# A minibinder against a plant leucine-rich repeat protein

The surface covered by the binder lay near the start of the target chain, where a short strand of mixed polar and hydrophobic residues ran between loops rich in acidic and aliphatic side chains. It belonged to a disease resistance R13L4/SHOC-2-like LRR domain-containing protein from rosids.

Target sequence: MHDLSVLDVRSEGMDVLDLENIPEKPVFEFLQRLYLKGRLSKLPIWVSSLHSLIKIHLEWSRMDASPLEALQDLPNLLELQMVDSYTGDCLEFRAGTFGKLRLLVIEQFCQLKAILVLERAMPQLHTLKIIKCESMRILPIGIECLSCLEELILHGVNEELKDKVRQEEPLAIQHIKVIKT

The binder was a 63-residue miniprotein with three strands followed by a helix, and every mutation was made in this chain.

Starting design: QEPWLRPEIRREGNKIIWRYRFSAGENVVEVEVESDDESELERLSRLLARLLAELAAALAAAR

Predicted structure:
């Protein structure tokens, strides 16, 4: 590896970060970890070409378009953490995407009501954390197909969802070894 | 803040790691690069200096 391995960009203001015109994509060819903390209108288009990425952390981005399209086909992505990154009510993991993803954290998506996991998405996902997503009243649709999922954390979701998991033990999550509410 | 702050340079095994941290008002950029060949040191240092200048300009324009 002869180029950058980590890029961490932070802003504590309300200004939208404009990272689209950052120079020279070859300098990022081997980037392994990307941390973007601050408002974004969208993920920069060049992120989708960073095939060496292993970890991505988005924080306070508050995008009105889903961040997943730019990330979904990254070939080596193992960990995706998103905190207050999306203002929509539905997050869709398209069929066959996120092939190596092992850890997914969705935190403080306050308007999120549904997560859709389509066929063969996230086939190696081991840990799913849904934290402070207070509008979520149902489990992710398609969670029963996450056959490698061993740990599910539901902290700060709607009480209706927590009660359903504790009392009904839905068939959709019976394959999961550790469930914490 | 001087945008060309000296890198923190460390070794981990046979790898040399540069860490640059740049602040412009509210924006913080941390750049880390590794190489397993010291002959690349001068080339990467010049590349990183240019990259930091361009990142600083991009972040200033976003304000």
């Amino acid at each position: 590896m002869h180029d950058l391995s980590v890029l961490d960009v932070r802003s504590e203001g309300m200004d939208v970060l404009d990272l689209e015109n950052i120079p020279e994509k070859p300098v990022f060819e081997f980037l392994q970890r990307l941390y973007l903390k601050g408002r974004l209108s969208k993920l920069p288009i060049w992120v989708s070409s960073l095939h060496s990425l292993i970890k991505i952390h988005l924080e306070w981005s508050r995008m009105d378009a889903s961040p997943l399209e730019a990330l979904q086909d990254l070939p080596n992505l193992l960990e995706l953490q998103m905190v207050d990154s999306y203002t929509g009510d539905c997050l869709e993991f398209r069929a066959g995407t996120f092939g190596k993803l092992r850890l997914l954290v969705i935190e403080q998506f306050c308007q999120l009501k549904a997560i859709l996991v389509l066929e063969r998405a996230m086939p190696q996902l081991h840990t799913l954390k849904i934290i402070k997503c207070e509008s979520m009243r149902i489990l992710p649709i398609g969670i029963e197909c996450l056959s490698c999922l061993e740990e599910l954390i539901l902290h700060g979701v709607n009480e209706e969802l927590k009660d359903k998991v504790r009392q009904e033990e839905p068939l959709a999550i019976q394959h999961i070894k550790v469930i914490k509410t | 803040q001087e945008p060309w702050l000296r890198p923190e340079i460390r070794r981990e095994g046979n790898k040399i790691i540069w860490r640059y941290r740049f602040s412009a008002g509210e924006n913080v950029v941390e750049v880390e690069v590794e190489s397993d060949d010291e002959s690349e040191l001068e080339r990467l240092s010049r590349l990183l200096a240019r990259l930091l200048a361009e990142l600083a300009a991009a972040l200033a324009a976003a304000r």

All structures and outcomes described here came from computational prediction, and none was confirmed by experiment.

## Trial 1: Val33Ile and Leu55Ala

Modelling suggested that Val33Ile, in the third strand, with Leu55Ala, in the helix, hindered recognition of the target. Neither the starting design nor the variant could be placed reliably, so contacts offered no explanation. The starting design remained the current lead.

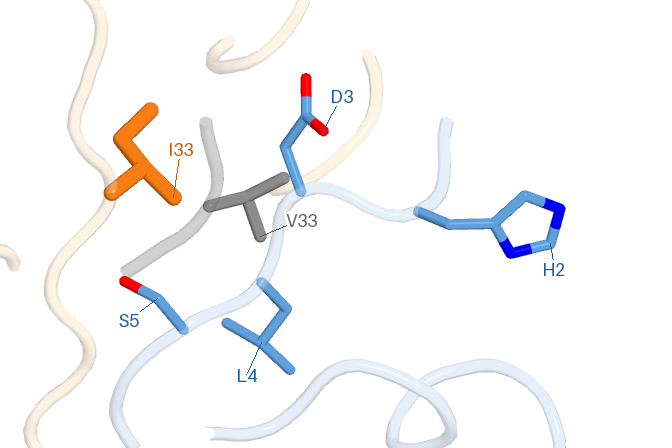
Val33Ile near target His2, Asp3, Leu4 and Ser5, with the old side chain gray, the new one orange and target residues blue. Here and below, any dashes link polar atoms that lie close in one sampled model; the text goes by what most predictions agree on, which may be fewer bonds.

## Trial 2: Glu30Ala

With Glu30Ala, the binder was predicted to hold the target more tightly, and it became the current lead. A defined pose emerged, in which Ala30 on the third strand paired its backbone with that of target Asp8. Glutamate has the same backbone groups, so the gain probably came from removing a negative side chain that discouraged approach to the aspartate.

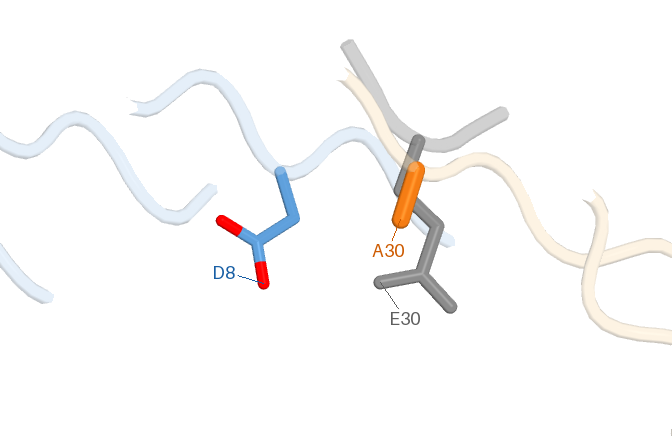
Glu30Ala beside target Asp8.

## Trial 3: Val29Ser and Leu59Ser

For the variant carrying Val29Ser and Leu59Ser, computed binding strength fell sharply. In the current lead, strand residue Val29 grazed target Leu7, Asp8 and Val9, while helix residue Leu59 rested against target Ile22. With both serines, no dependable pose remained. Lost hydrophobic surface was a plausible cause, though neither mutation could be blamed individually.

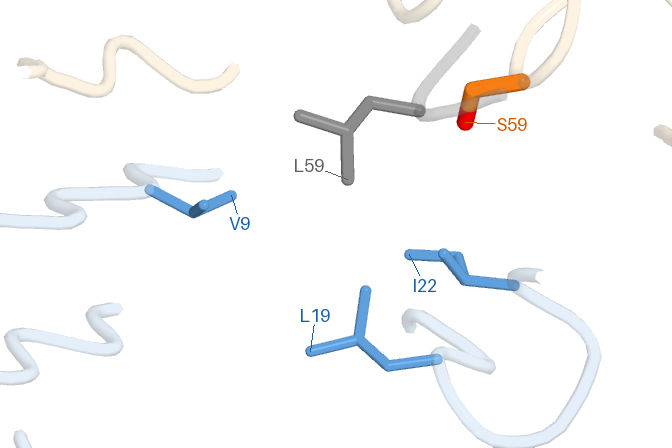
Leu59Ser, overlaid on the earlier design's pose, near target Val9, Leu19 and Ile22.

## Trial 4: Leu51Ile and Leu55Asn

Checked in silico, Leu51Ile with Leu55Asn looked like a step down. On the binder's helix, Leu51 had leaned on target Val27, and Leu55 had brushed target Leu7 and Phe28. The variant had no convincing placement. Both replacements favor helices less than leucine does, and asparagine may also have suited those nonpolar neighbors poorly.

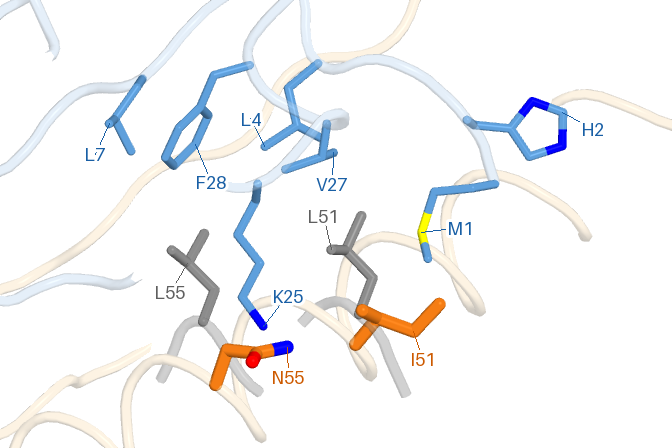
Leu51Ile and Leu55Asn, overlaid on the earlier pose, with target residues including Leu7, Val27 and Phe28.

## Trial 5: Leu59Gln

The predicted interface of Leu59Gln was about as good as that of the current lead, which was kept. Leu59 had contacted target Ile22, whereas Gln59 lay against target Leu17 and Asp18 and hydrogen-bonded to the latter's backbone. The pose shifted: binder Val28 paired with target Glu12 instead of Arg10, and binder Arg19 lost its salt bridge to target Asp8. Gains and losses apparently balanced.

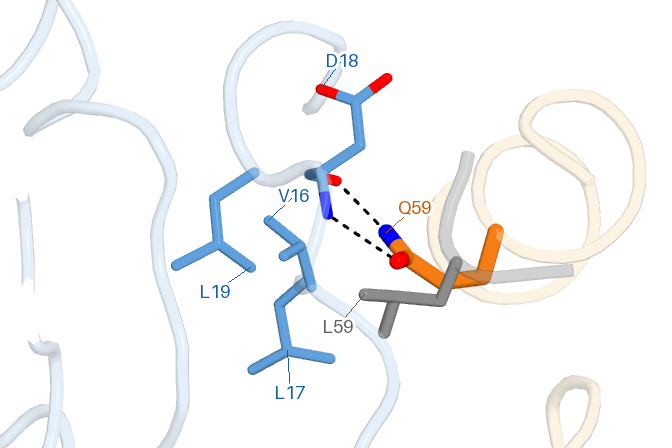
Leu59Gln near target Val16 to Leu19, with the old binder overlaid on the new pose.

## Trial 6: Ala30Arg and Glu32Leu

The model indicated that Ala30Arg with Glu32Leu severely impaired recognition. Both positions had joined the binder's strand to the target through backbone hydrogen bonds, Ala30 to target Asp8 and Glu32 to target Ser5 and Val6. No trustworthy pose survived. Arginine might seem a natural partner for the aspartate, but its effect could not be separated from that of the leucine.

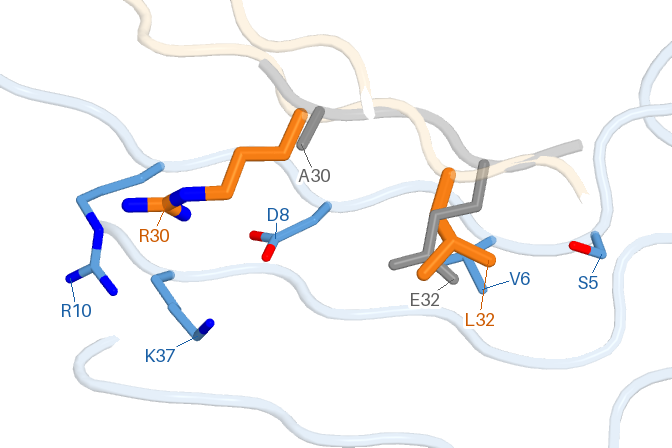
Ala30Arg and Glu32Leu, overlaid on the earlier pose, near target Ser5, Val6, Asp8, Arg10 and Lys37.

## Trial 7: Glu34Leu

With Glu34Leu, the binder was expected to hold the target more loosely. Glu34, on the third strand, had sat against target Ser5, while leucine only skimmed target His2 and Ser5. A polar side chain seemed the better match for this polar spot.

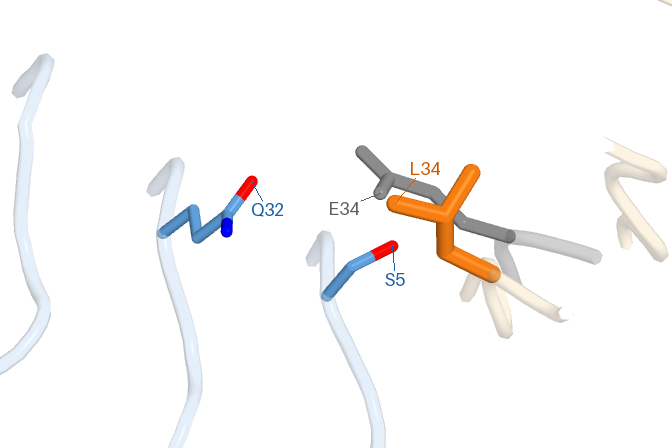
Glu34Leu near target Ser5 and Gln32.

## Trial 8: Val33Ile and Leu55Gln

For Val33Ile combined with Leu55Gln, predicted binding weakened greatly. Binder Val33 had lightly touched target Asp3, Leu4 and Ser5, as binder Leu55 had target Leu7 and Phe28, and the variant could not be positioned with confidence. As in the first trial, the fault could have been extra bulk at position 33, loss of leucine at 55, or both.

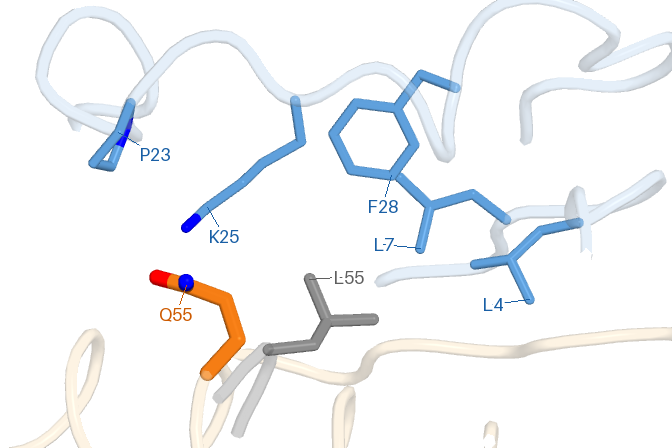
Leu55Gln, overlaid on the earlier pose, near target Leu4, Leu7, Pro23, Lys25 and Phe28.

## Trial 9: Glu32Tyr and Arg63Ile

The modelled interface for Glu32Tyr with Arg63Ile was likely poorer than the current lead's. Binder Tyr32 paired with target Asp8 instead of Ser5 and Val6, and the terminal Ile63 lost arginine's faint contact with target Val16 and Asp18. In the shifted pose, binder Arg43 gained a salt bridge to target Asp3. This apparently did not repay the loss of the bridge to target Asp8 and of backbone bonds to target Arg10 and Glu12.

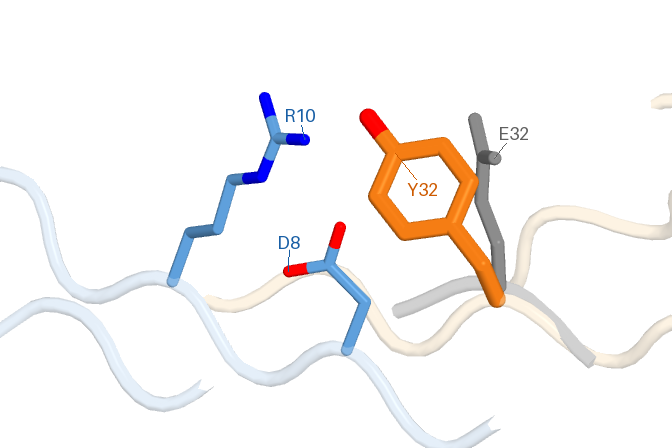
Glu32Tyr near target Asp8 and Arg10, with the old binder overlaid on the new pose.

## Trial 10: Leu51Phe

Examined computationally, Leu51Phe looked like an even trade and was not adopted. Leucine had contacted target Val27, whereas the aromatic ring settled against target Ile22 and Phe28. The binder's strand slipped along its partner, pairing Ala30 with target Arg10 and Val28 with target Glu12. The new packing may have been offset by loss of the salt bridge to target Asp8 and by binder Lys15 approaching the like-charged target Arg33.

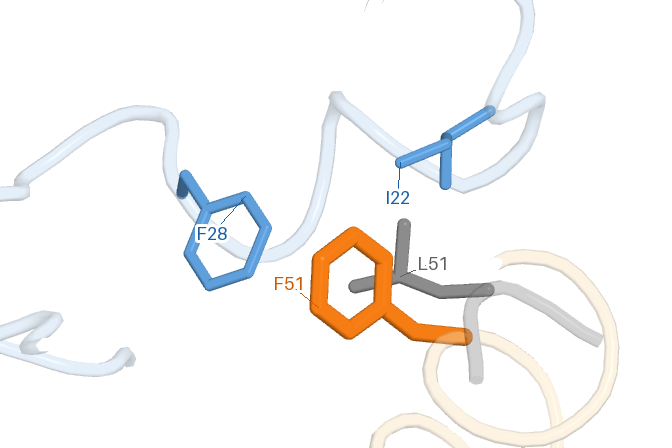
Leu51Phe near target Ile22 and Phe28, with the old binder overlaid on the new pose.

## Trial 11: Glu26Lys and Leu59Phe

Modelling suggested that Glu26Lys with Leu59Phe left recognition essentially unchanged, so the current lead stood. Loop residue Lys26 kept the backbone bond to target Glu12 and replaced a like-charge approach to target Asp15 with a salt bridge. Phe59 reached target Leu7, Val9 and Leu19 as well as Ile22, although binder Ala58 lost contact with that isoleucine. The contacts did not explain why such attractive chemistry brought no gain.

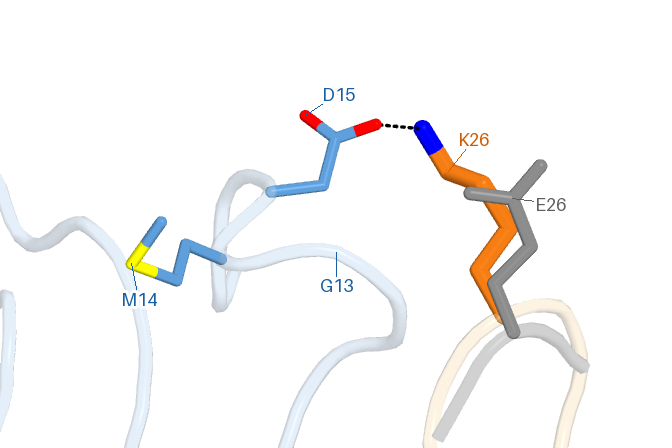
Glu26Lys near target Gly13, Met14 and Asp15.

## Trial 12: Leu48Glu and Ala58His

With Leu48Glu and Ala58His, tighter binding was predicted, and both joined Glu30Ala in the current lead. Leu48 had scarcely reached target His2, but Glu48 hydrogen-bonded to its backbone and side chain and lay against target Met1. Further along the helix, His58 exchanged alanine's contact with target Ile22 for hydrogen bonds to the backbone and side chain of target Asp18. Together, the polar replacements probably anchored the helix to the target's loops.

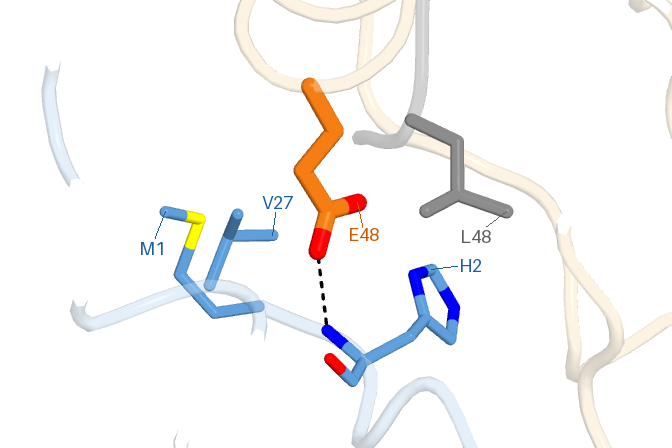
Leu48Glu near target Met1, His2 and Val27, with the old binder overlaid on the new pose.

## Trial 13: Glu26Asn and Ala62Ser

For the variant with Glu26Asn and Ala62Ser, computed binding strength grew markedly, making it the current lead. Asn26 retained the backbone bond to target Glu12 and now nestled against that residue, giving up a hydrogen bond to target Gly13. Ser62, like alanine, made only glancing contacts around target Val16. Elsewhere, binder Arg50 gained a salt bridge to target Glu24, and binder Leu51 and Leu52 met target Pro26.

Removing a negative charge beside an acidic loop may have helped. However, lysine had also removed it, in a pair that brought no benefit, so charge relief was at most a partial explanation.

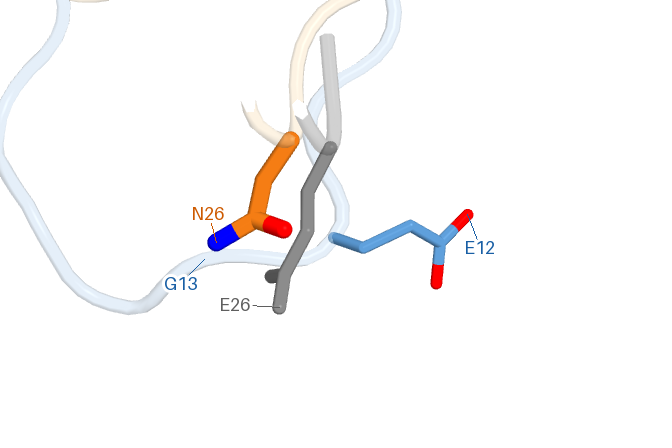
Glu26Asn beside target Glu12 and Gly13.

## Trial 14: Val28Thr and Val31Gly

In silico, Val28Thr with Val31Gly looked like a major setback. Thr28 preserved the backbone bond to target Arg10, but Gly31 only grazed target Leu4, against which valine had packed. Binder Arg19 also lost its salt bridge to target Asp8. Replacing both valines may have made the third strand a less stable docking edge.

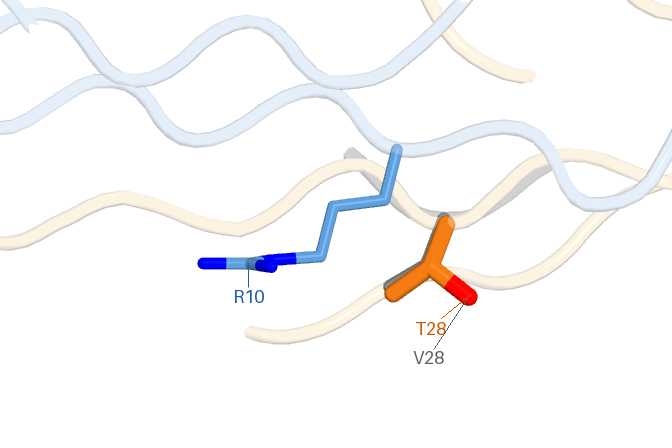
Val28Thr beside target Arg10.

## Trial 15: Val31Gly and Leu44Lys

The predicted interface for Val31Gly with Leu44Lys roughly matched the current lead's, and the pair was not retained. Gly31 again loosened contact with target Leu4. Loop residue Lys44 lay against the oppositely charged target Asp3, where leucine had brushed target His2 and Leu4. Unless lysine compensated for it, glycine was tolerable, which cast suspicion on Val28Thr or the combination in the preceding trial.

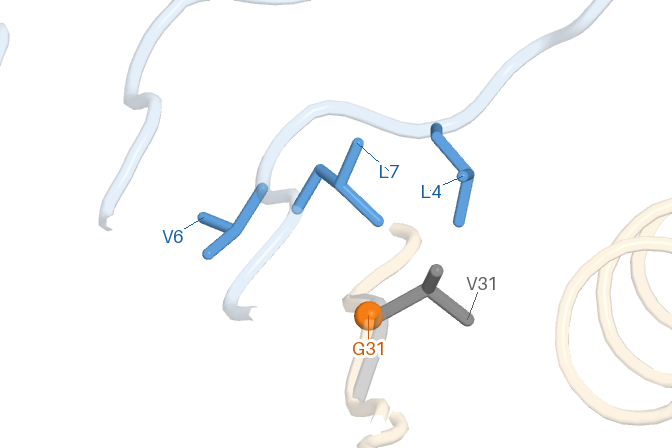
Val31Gly near target Leu4, Val6 and Leu7.

## Trial 16: Arg21Thr

According to the model, Arg21Thr hindered recognition. Neither side chain at this second-strand position made lasting contact with the target, yet binder Arg50 lost its salt bridge to target Glu24 and binder Leu51 parted from target Pro26. The effect was presumably indirect, by a route the contacts did not reveal.

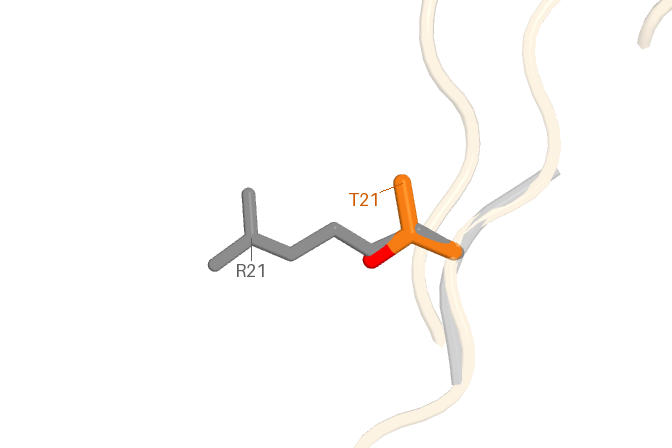
Arg21Thr, with no target residue near enough to be drawn.

## Trial 17: Asn27Leu and Val28Thr

With Asn27Leu and Val28Thr, much looser binding was predicted. Leu27 rested on target Ser11 but could not supply asparagine's hydrogen bond, while Thr28 still paired with target Arg10. Contacts with target His2 and Glu12 were also lost, though the same losses had been tolerated in trial 15. The missing hydrogen bond and the recurring threonine were both plausible causes.

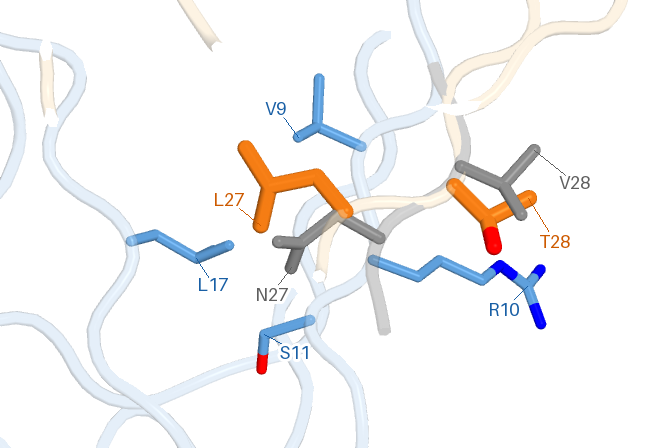
Asn27Leu and Val28Thr near target Val9, Arg10, Ser11 and Leu17.

## The final design

The best design came from trial 13 and carried Glu26Asn, Glu30Ala, Leu48Glu, Ala58His and Ala62Ser. It had a confidently modelled interface and was predicted to bind far better than the starting design.

Final sequence: QEPWLRPEIRREGNKIIWRYRFSAGNNVVAVEVESDDESELERLSRLEARLLAELAAHLAASR

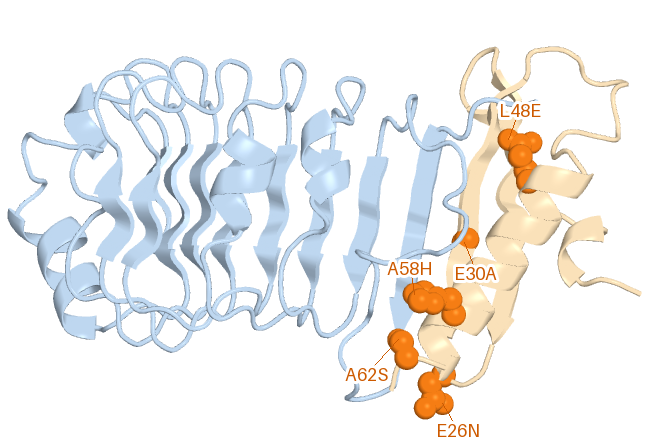
The whole final complex, with the target pale blue, the binder pale orange and side chains that differ from the start as orange spheres.

## What the target asked of a binder

The predictions favored a binder edge whose backbone, at positions 26, 28, 30 and 32, paired with the target from Glu12 back to Ser5. A small, uncharged Ala30 opposite target Asp8 was the only gain traced to a single mutation. The preferred binder also offered neutral, polar asparagines at 26 and 27, valines at 28, 29 and 33, glutamates at 32 and 34, and Arg19 as a charge partner for target Asp8.

Along the binder's helix, the favored arrangement placed hydrogen-bonding Glu48 and His58 at target His2 and Asp18, with a positive Arg50 facing target Glu24. Binder leucines at 51, 52, 55 and 59 covered the target loop from Leu17 to Pro26.

The predictions argued most directly against glutamate at binder position 30, leucine at 34 and threonine at 21. Threonine at 28 and small or polar replacements for Leu55 also fared badly, but were tested only in pairs. Added contacts alone did not ensure progress, and no variant that shifted the strand pairing was predicted to bind better.